# Designing a minibinder for a Paenimyroides histidine kinase

The target is a histidine kinase from Paenimyroides, possibly a single domain of it: MHLAHIAFPENHYKLNIQIDDYSLANTSIEFRSELIRVIQEAFTNIIKHAKASQVDLWIYREIGKLCVVIKDNGKGMASGSKQNTMGIGNMKARLKKFEADFVLNSDDTGVEITISIPENTIKRNHETADL

The starting binder has this sequence: MATLLDELEAALELNAQFMTGEPDDDDLDEIKEVFKEEARENGGDPDAVESAMDSAIRSYGEVDPDDIDELAEFAKDVINEILDLIQ

In silico complex, binder last:
Amino acid sequence: MHLAHIAFPENHYKLNIQIDDYSLANTSIEFRSELIRVIQEAFTNIIKHAKASQVDLWIYREIGKLCVVIKDNGKGMASGSKQNTMGIGNMKARLKKFEADFVLNSDDTGVEITISIPENTIKRNHETADL
Amino acid sequence: MATLLDELEAALELNAQFMTGEPDDDDLDEIKEVFKEEARENGGDPDAVESAMDSAIRSYGEVDPDDIDELAEFAKDVINEILDLIQ
Repeated sequence: MHLAHIAFPENHYKLNIQIDDYSLANTSIEFRSELIRVIQEAFTNIIKHAKASQVDLWIYREIGKLCVVIKDNGKGMASGSKQNTMGIGNMKARLKKFEADFVLNSDDTGVEITISIPENTIKRNHETADL
Repeated sequence: MATLLDELEAALELNAQFMTGEPDDDDLDEIKEVFKEEARENGGDPDAVESAMDSAIRSYGEVDPDDIDELAEFAKDVINEILDLIQ
């Protein structure tokens, strides 16, 4: 398990990254590129809107799937703005080809996005004949 | 293996550096070296990565540090370019 900690100087954010060993192993370059863009977009939206002081990112595997959890400790949500605040529609679109499933949980202690991606959609491809 | 983790961490750190409006030159140099090593290990072009990072650091001075939307777009554009070059 690798734990990384990044502190933001201006906004006093703590970014805690926890990526379980081998969780990203044998993943396609296309998937990794899209995943980084999704995480960056979530992170950008938290900085812009959430008034959080801490963001946690956890990446791990369960049987047959990769799980990505992005959680902030932000305060207050305007009614009806949850998806706009996090940019969920764009994130879903980026990961749709990998059959990702998104669960969004939100309350007055923060927002949590859980992304579940089937393992068979994200593996590095070997050459295959199209028939 | 540690290379893939380093790429993700470097990308998120770069995003944070640009989004705060007060990037640190020593931190940016460190991030640049991580991306160059990622390019070497993944068959990309480390010299192109260095050129792209150097250009981004120079261009950052033209971004309005009080405009969070402009900072976010700048960071996104730079990171997307770097990710394309690492392959």

None of these binders has been made or assayed, so every structure and every effect on binding is a prediction.

1. What happens when the binder changes glutamate 13 to threonine, alanine 16 to methionine and isoleucine 57 to valine? Predicted binding is stronger, and this design becomes the running best. In helix 1, Ala16 lies against the target's Phe8 and Phe43, whereas Met16 reaches its Tyr13 and Ile47. Thr13 gives up the glutamate's contact with target Ile6, and position 57, in helix 3, has no lasting contact in either form. Methionine's long, nonpolar side chain plausibly suits this hydrophobic patch, but the pose also shifts, and no substitution can be credited alone.

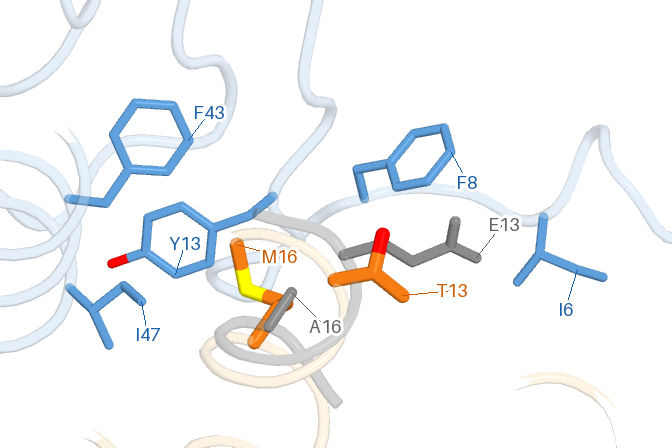
Alanine 16 to methionine and glutamate 13 to threonine near target Ile6, Phe8, Tyr13, Phe43 and Ile47, with old side chains gray, new ones orange and target residues blue. Here and below, any dashes link polar atoms that lie close in one sampled model; the discussion ignores those that don't recur across predictions.

2. How does the running best respond to changing lysine 76 to leucine, in helix 4? The substitution is expected to reduce affinity. Lys76 only grazes the target's Gln40 and Glu41. Leucine settles against Gln40, but the binder's Asn15 stops resting on that residue. Removing a positive charge near Glu41 may also be a cost.

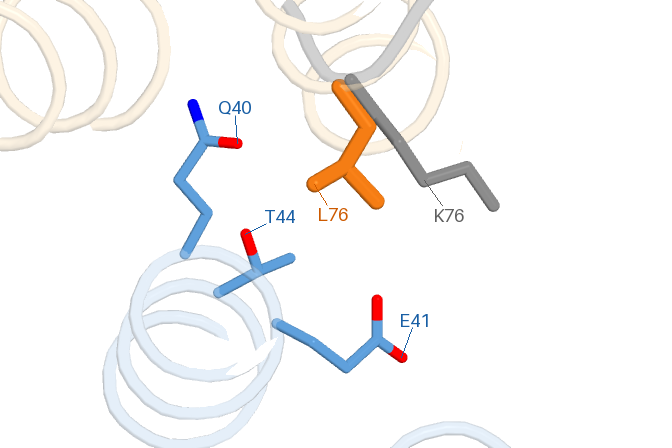
Lysine 76 to leucine beside target Gln40, Glu41 and Thr44.

3. What follows from changing the binder's methionine 16 to valine, asparagine 80 to glutamate and leucine 83 to tryptophan? Computed binding goes down sharply. Before, Met16 meets the target's Tyr13 and Ile47, Asn80 hydrogen-bonds to its Arg37, and Leu83 covers its Ile36 and Arg37. Afterward, the binder cannot be placed reliably. Valine may be too short or tryptophan too bulky, but their effects cannot be separated.

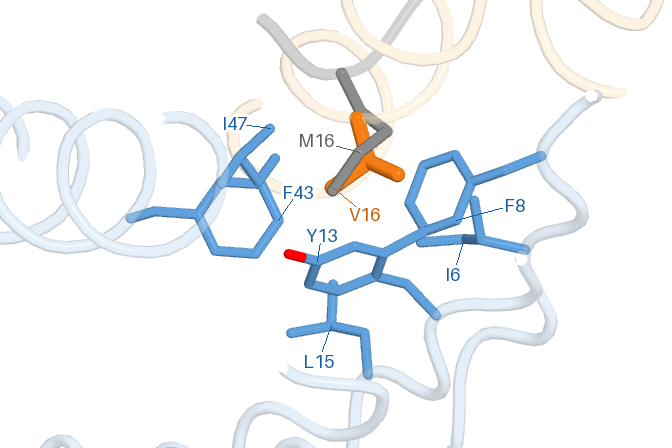
Methionine 16 to valine among target Ile6, Phe8, Tyr13, Leu15, Phe43 and Ile47.

4. How does the binder fare on changing asparagine 15 to alanine, asparagine 42 to threonine and leucine 83 to methionine? The result is a large predicted loss, with no dependable binding arrangement. In the running best, Asn15 hydrogen-bonds to target Thr44, Asn42 in helix 2 touches target Ile29, and Leu83 lies over target Ile36 and Arg37. Alanine cannot make that side-chain hydrogen bond, though any of the substitutions could be responsible.

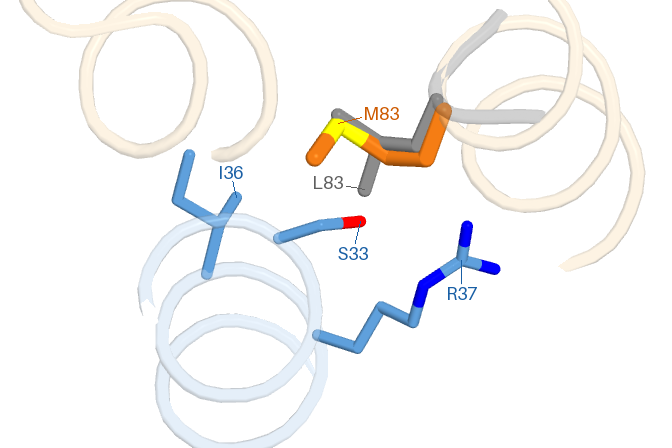
Leucine 83 to methionine near target Ser33, Ile36 and Arg37, with the variant overlaid on the earlier pose.

5. What if binder helix 4 changes lysine 76 to asparagine, isoleucine 79 to threonine and asparagine 80 to threonine? Predicted binding is weaker. Asn76 moves against the target's Gln40, but Thr79 only brushes it where isoleucine sat snugly, and Thr80 drops the hydrogen bond to target Arg37. The binder's Leu83 also leaves Arg37. New contacts around target Phe43, Thr44 and Ile47 apparently do not compensate.

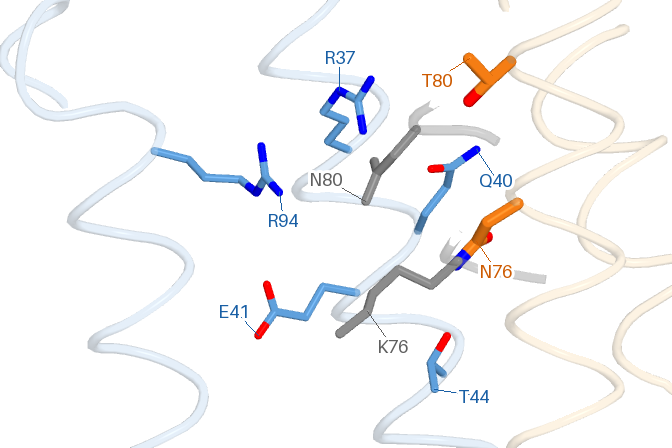
Lysine 76 to asparagine and asparagine 80 to threonine near target Arg37, Gln40, Glu41, Thr44 and Arg94.

6. What comes of changing the binder's leucine 8 to tyrosine, asparagine 42 to glutamine and leucine 83 to tyrosine? Together these are expected to hurt. Leu8, in helix 1, contacts the target's Ile36 and Ile39. Tyr8 extends into the pocket lined by target Ile19, Leu24, Arg32, Leu35, Ile36 and Ile59, hydrogen-bonding to the backbone there. However, Gln42 leaves target Ile29, and Tyr83 loses leucine's hold on Ile36 and Arg37. Those losses may outweigh the filled pocket, but Tyr8 is not tested alone.

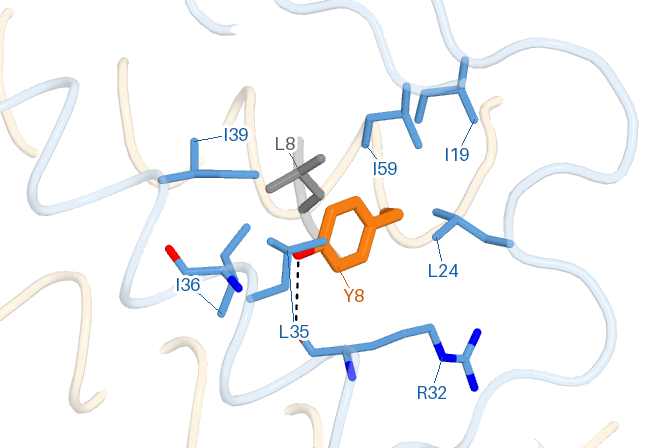
Leucine 8 to tyrosine among target Ile19, Leu24, Arg32, Leu35, Ile36, Ile39 and Ile59.

7. What is the effect of changing the binder's leucine 12 to glutamate and leucine 83 to serine? Computed binding goes down. Leu12, in helix 1, nestles among the target's Leu15, Ile39, Gln40 and Phe43. Glu12 loses Leu15 and hydrogen-bonds to the backbone of Gln40, but it brings a charge into mostly nonpolar surroundings, which is probably costly. Ser83 leaves target Ile36 and hardly reaches Arg37, so either substitution could contribute.

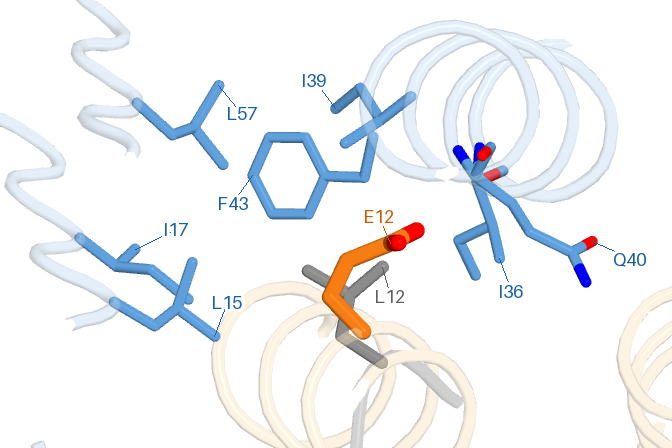
Leucine 12 to glutamate among target Leu15, Ile17, Ile36, Ile39, Gln40, Phe43 and Leu57.

8. What does the binder's leucine 83 to lysine do alone? It brings a predicted loss. Leucine fits against the target's Ile36 and Arg37, while lysine merely skims Ser33 and Ile36. The salt bridge from binder Asp84 to Arg37 also disappears. A positive charge probably sits poorly beside arginine, and lysine seems to cover the nonpolar surface less well.

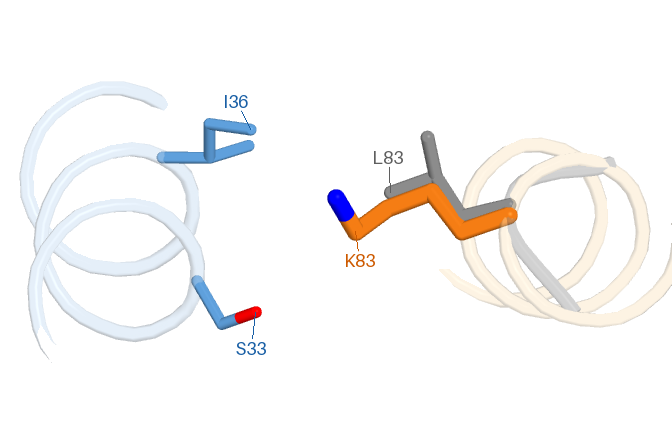
Leucine 83 to lysine near target Ser33 and Ile36, with the earlier binder overlaid on the new pose.

9. How about changing leucine 4 to valine, near the start of binder helix 1? Predicted binding is about the same, and the running best stays. Leu4 touches the target's Leu24 and Arg32, whereas the shorter valine makes no consistent contact. Binder Glu7 gains a salt bridge to Arg32, and binder Leu5 leaves target Ile19. Either these changes balance or leucine contributes little here.

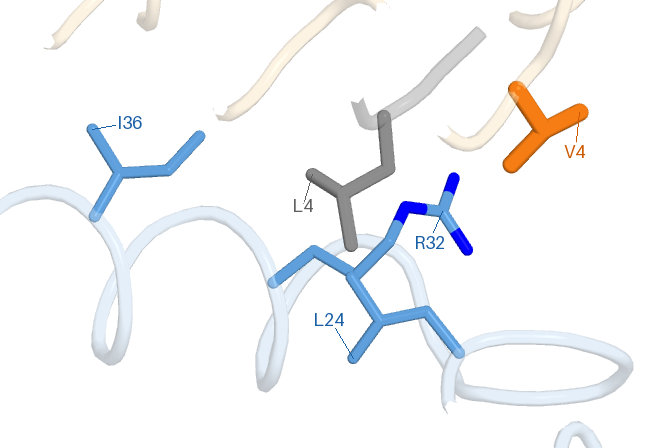
Leucine 4 to valine near target Leu24, Arg32 and Ile36.

10. What results from changing methionine 19 to tyrosine, farther along binder helix 1? This is expected to reduce affinity. Methionine spans the target's Thr44 and Ile47, while tyrosine keeps Ile47 and trades Thr44 for Phe8. Binder Asn15 loses its close fit with target Gln40, although binder Lys76 gains a salt bridge to Glu41. The rigid ring may fit less well than a flexible chain, but the contacts give no clear explanation.

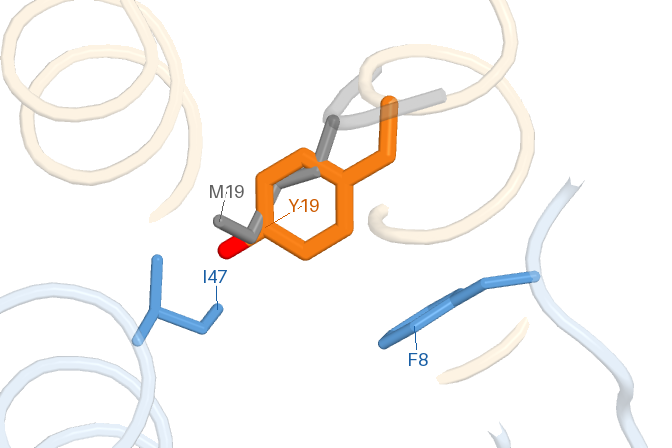
Methionine 19 to tyrosine near target Phe8 and Ile47, with the earlier binder overlaid on the new pose.

11. Where do the binder substitutions asparagine 15 to phenylalanine, alanine 72 to glycine and leucine 83 to isoleucine lead? They lead to weaker predicted binding. Phe15 lies against the target's Gln40 and Phe43 but cannot keep the hydrogen bond to Thr44. Gly72 loses alanine's faint contact with target Thr44 and Lys48 and may loosen helix 4. Ile83 shifts from target Arg37 toward Ser33, and binder Asp84 loses its salt bridge. Any of these could matter.

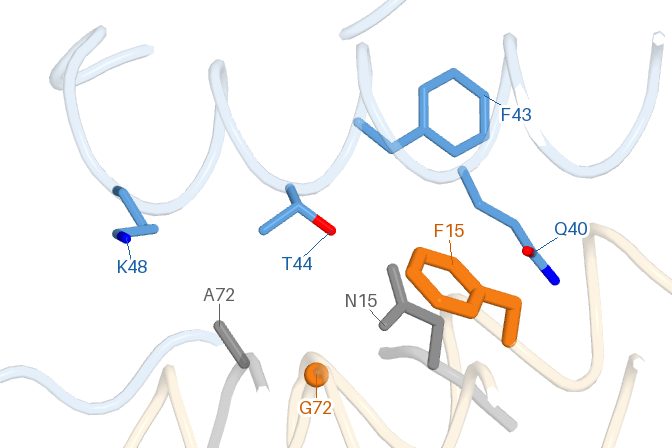
Asparagine 15 to phenylalanine and alanine 72 to glycine near target Gln40, Phe43, Thr44 and Lys48.

12. What happens on changing the binder's glutamate 9 to serine and alanine 75 to valine? The pair is expected to hurt. Glu9 only brushes the target's Ile17, and Ser9 is just as loosely placed near Ile6. Val75 loses alanine's marginal contact with target Gln40. Such small differences do not explain the result, although serine and valine both favor helices less than the residues they replace.

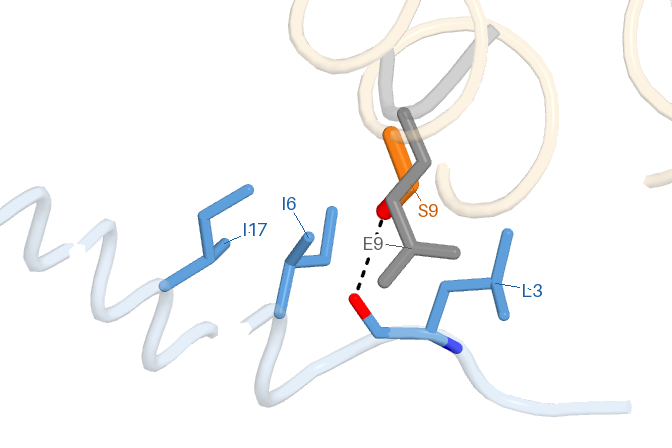
Glutamate 9 to serine near target Leu3, Ile6 and Ile17.

13. Does it matter if binder helix 4 changes aspartate 69 to glutamate? Yes, computed binding goes down. Asp69 forms a salt bridge with the target's Lys48, which Glu69 scarcely contacts, and binder Met19 also leaves target Thr44. The charge is the same, so the extra length probably misplaces the carboxylate.

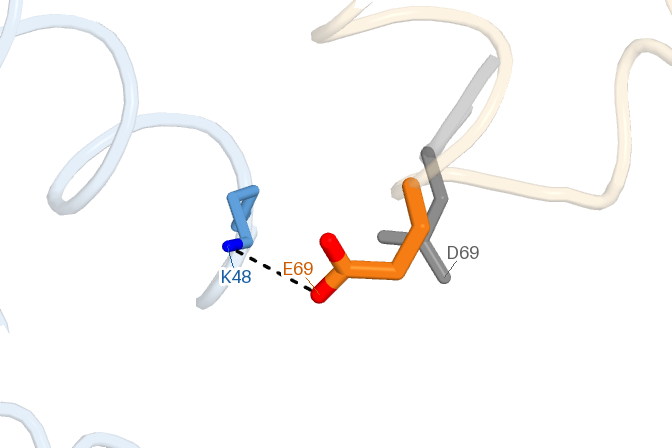
Aspartate 69 to glutamate beside target Lys48.

14. How does the binder respond to changing leucine 4 to phenylalanine? There is a large predicted gain, and this design becomes the running best. Leucine reaches only the target's Leu24 and Arg32, while phenylalanine also meets Ile19, Leu35, Ile36 and Ile59, in the pocket Tyr8 entered in design 6. Binder Leu5 and Leu8 gain contact with target Ile17. The ring appears to fill a hydrophobic space that neither leucine nor valine can, which would explain why exchanging those two matters so little.

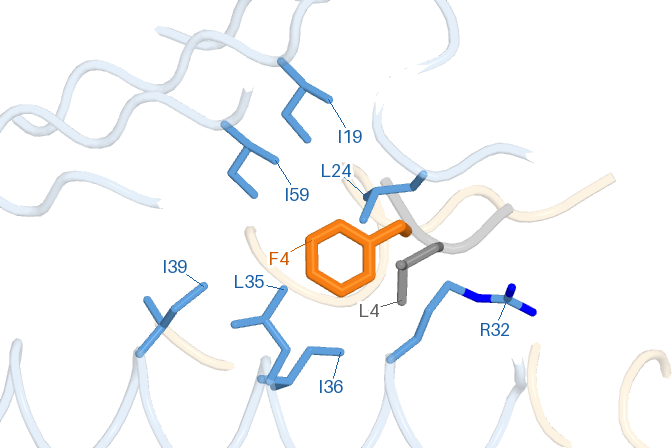
Leucine 4 to phenylalanine among target Ile19, Leu24, Arg32, Leu35, Ile36, Ile39 and Ile59.

15. What follows from changing the binder's asparagine 15 to threonine and asparagine 80 to aspartate? These are expected to enhance affinity, and both are carried into the running best. Thr15 gives up a hydrogen bond to the target's Thr44, keeps one to Gln40 and adds contact with Phe43. Asp80 retains a backbone hydrogen bond to target Arg37 and adds a salt bridge. Threonine's hydroxyl and methyl plausibly suit a partly polar site, and aspartate complements arginine, but their shares are unknown.

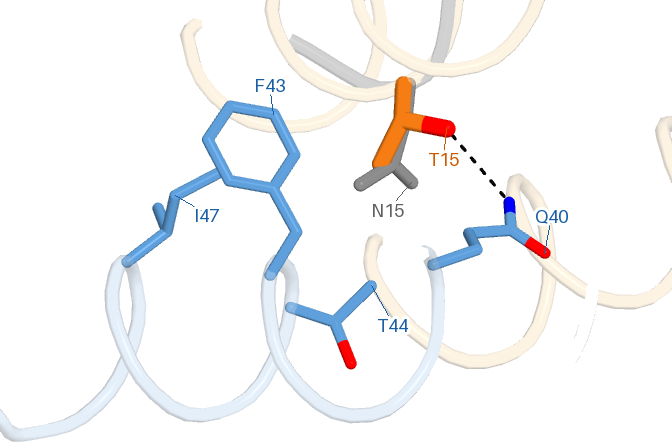
Asparagine 15 to threonine near target Gln40, Phe43, Thr44 and Ile47.

16. What if the binder changes glutamate 22 to arginine and alanine 72 to aspartate? Computed binding is essentially unchanged, so neither is kept. In a binder loop, Arg22 replaces a like-charge approach to the target's Glu10 with direct contact. Asp72 keeps alanine's contacts with target Thr44 and Lys48, adding a hydrogen bond to the first and a salt bridge to the second. These favorable-looking contacts do not explain the outcome, though water may compete for such polar groups.

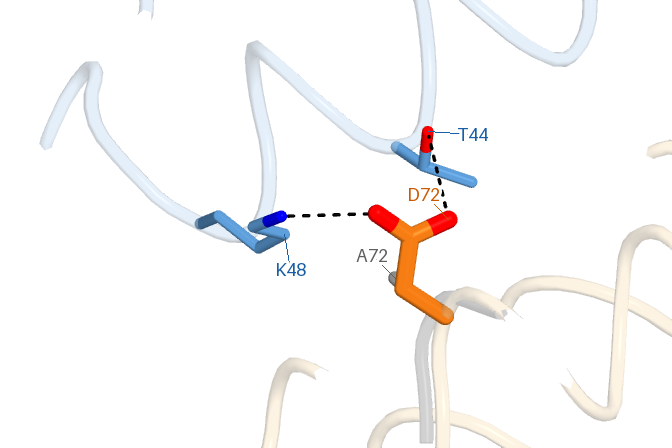
Alanine 72 to aspartate beside target Thr44 and Lys48.

17. What does changing the binder's leucine 12 to glycine do? Predicted binding is weaker. Leucine occupies the space among the target's Leu15, Ile39, Gln40 and Phe43, while glycine retains only a trace of contact with Phe43. Binder Leu8 and Thr15 also lose contacts. Glycine probably leaves a cavity and makes helix 1 less stable.

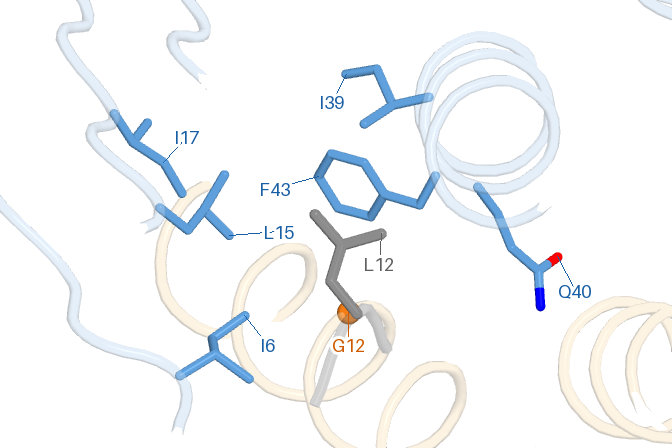
Leucine 12 to glycine near target Ile6, Leu15, Ile17, Ile39, Gln40 and Phe43.

The best overall is design 15, with a confidently modelled interface and much stronger predicted binding than the start. It carries Phe4, Thr13, Thr15, Met16, Val57 and Asp80: MATFLDELEAALTLTMQFMTGEPDDDDLDEIKEVFKEEARENGGDPDAVESAMDSAVRSYGEVDPDDIDELAEFAKDVIDEILDLIQ

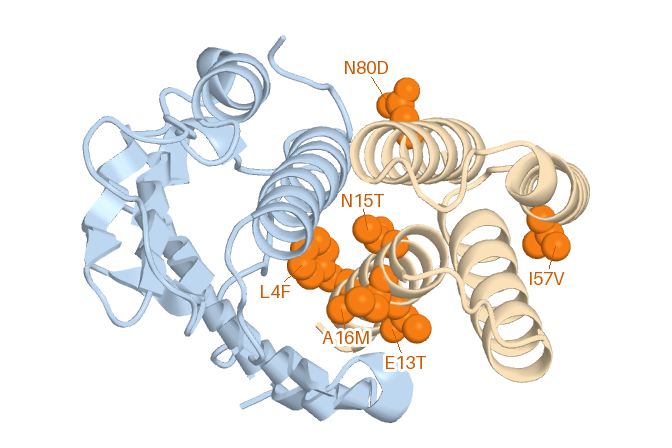
The whole final complex, with the target pale blue, the binder pale orange and side chains that differ from the start as orange spheres.

The predictions favor a binder whose helix 1 lays nonpolar side chains between the target's strands and helix. The clearest preference is phenylalanine at binder position 4, in the pocket around target Ile19, Leu24, Leu35 and Ile36. Leucine suits position 12, beside target Ile39 and Phe43, and methionine suits position 19, by Ile47. Met16 and the small, hydrogen-bonding Thr15 also look suitable, though each arrives with other substitutions.

On binder helix 4, the predictions favor aspartate at 69 for target Lys48, lysine at 76 near Glu41, and leucine at 83 over Ile36 and Arg37. Asp80 and Asp84 pair with Arg37 in the model, though neither is tested alone. Every design that replaces Leu83 has weaker predicted binding, but only lysine is tried there by itself. The predictions advise against emptying or charging the nonpolar sites, putting tyrosine at 19, lengthening Asp69, or assuming that an added salt bridge will help.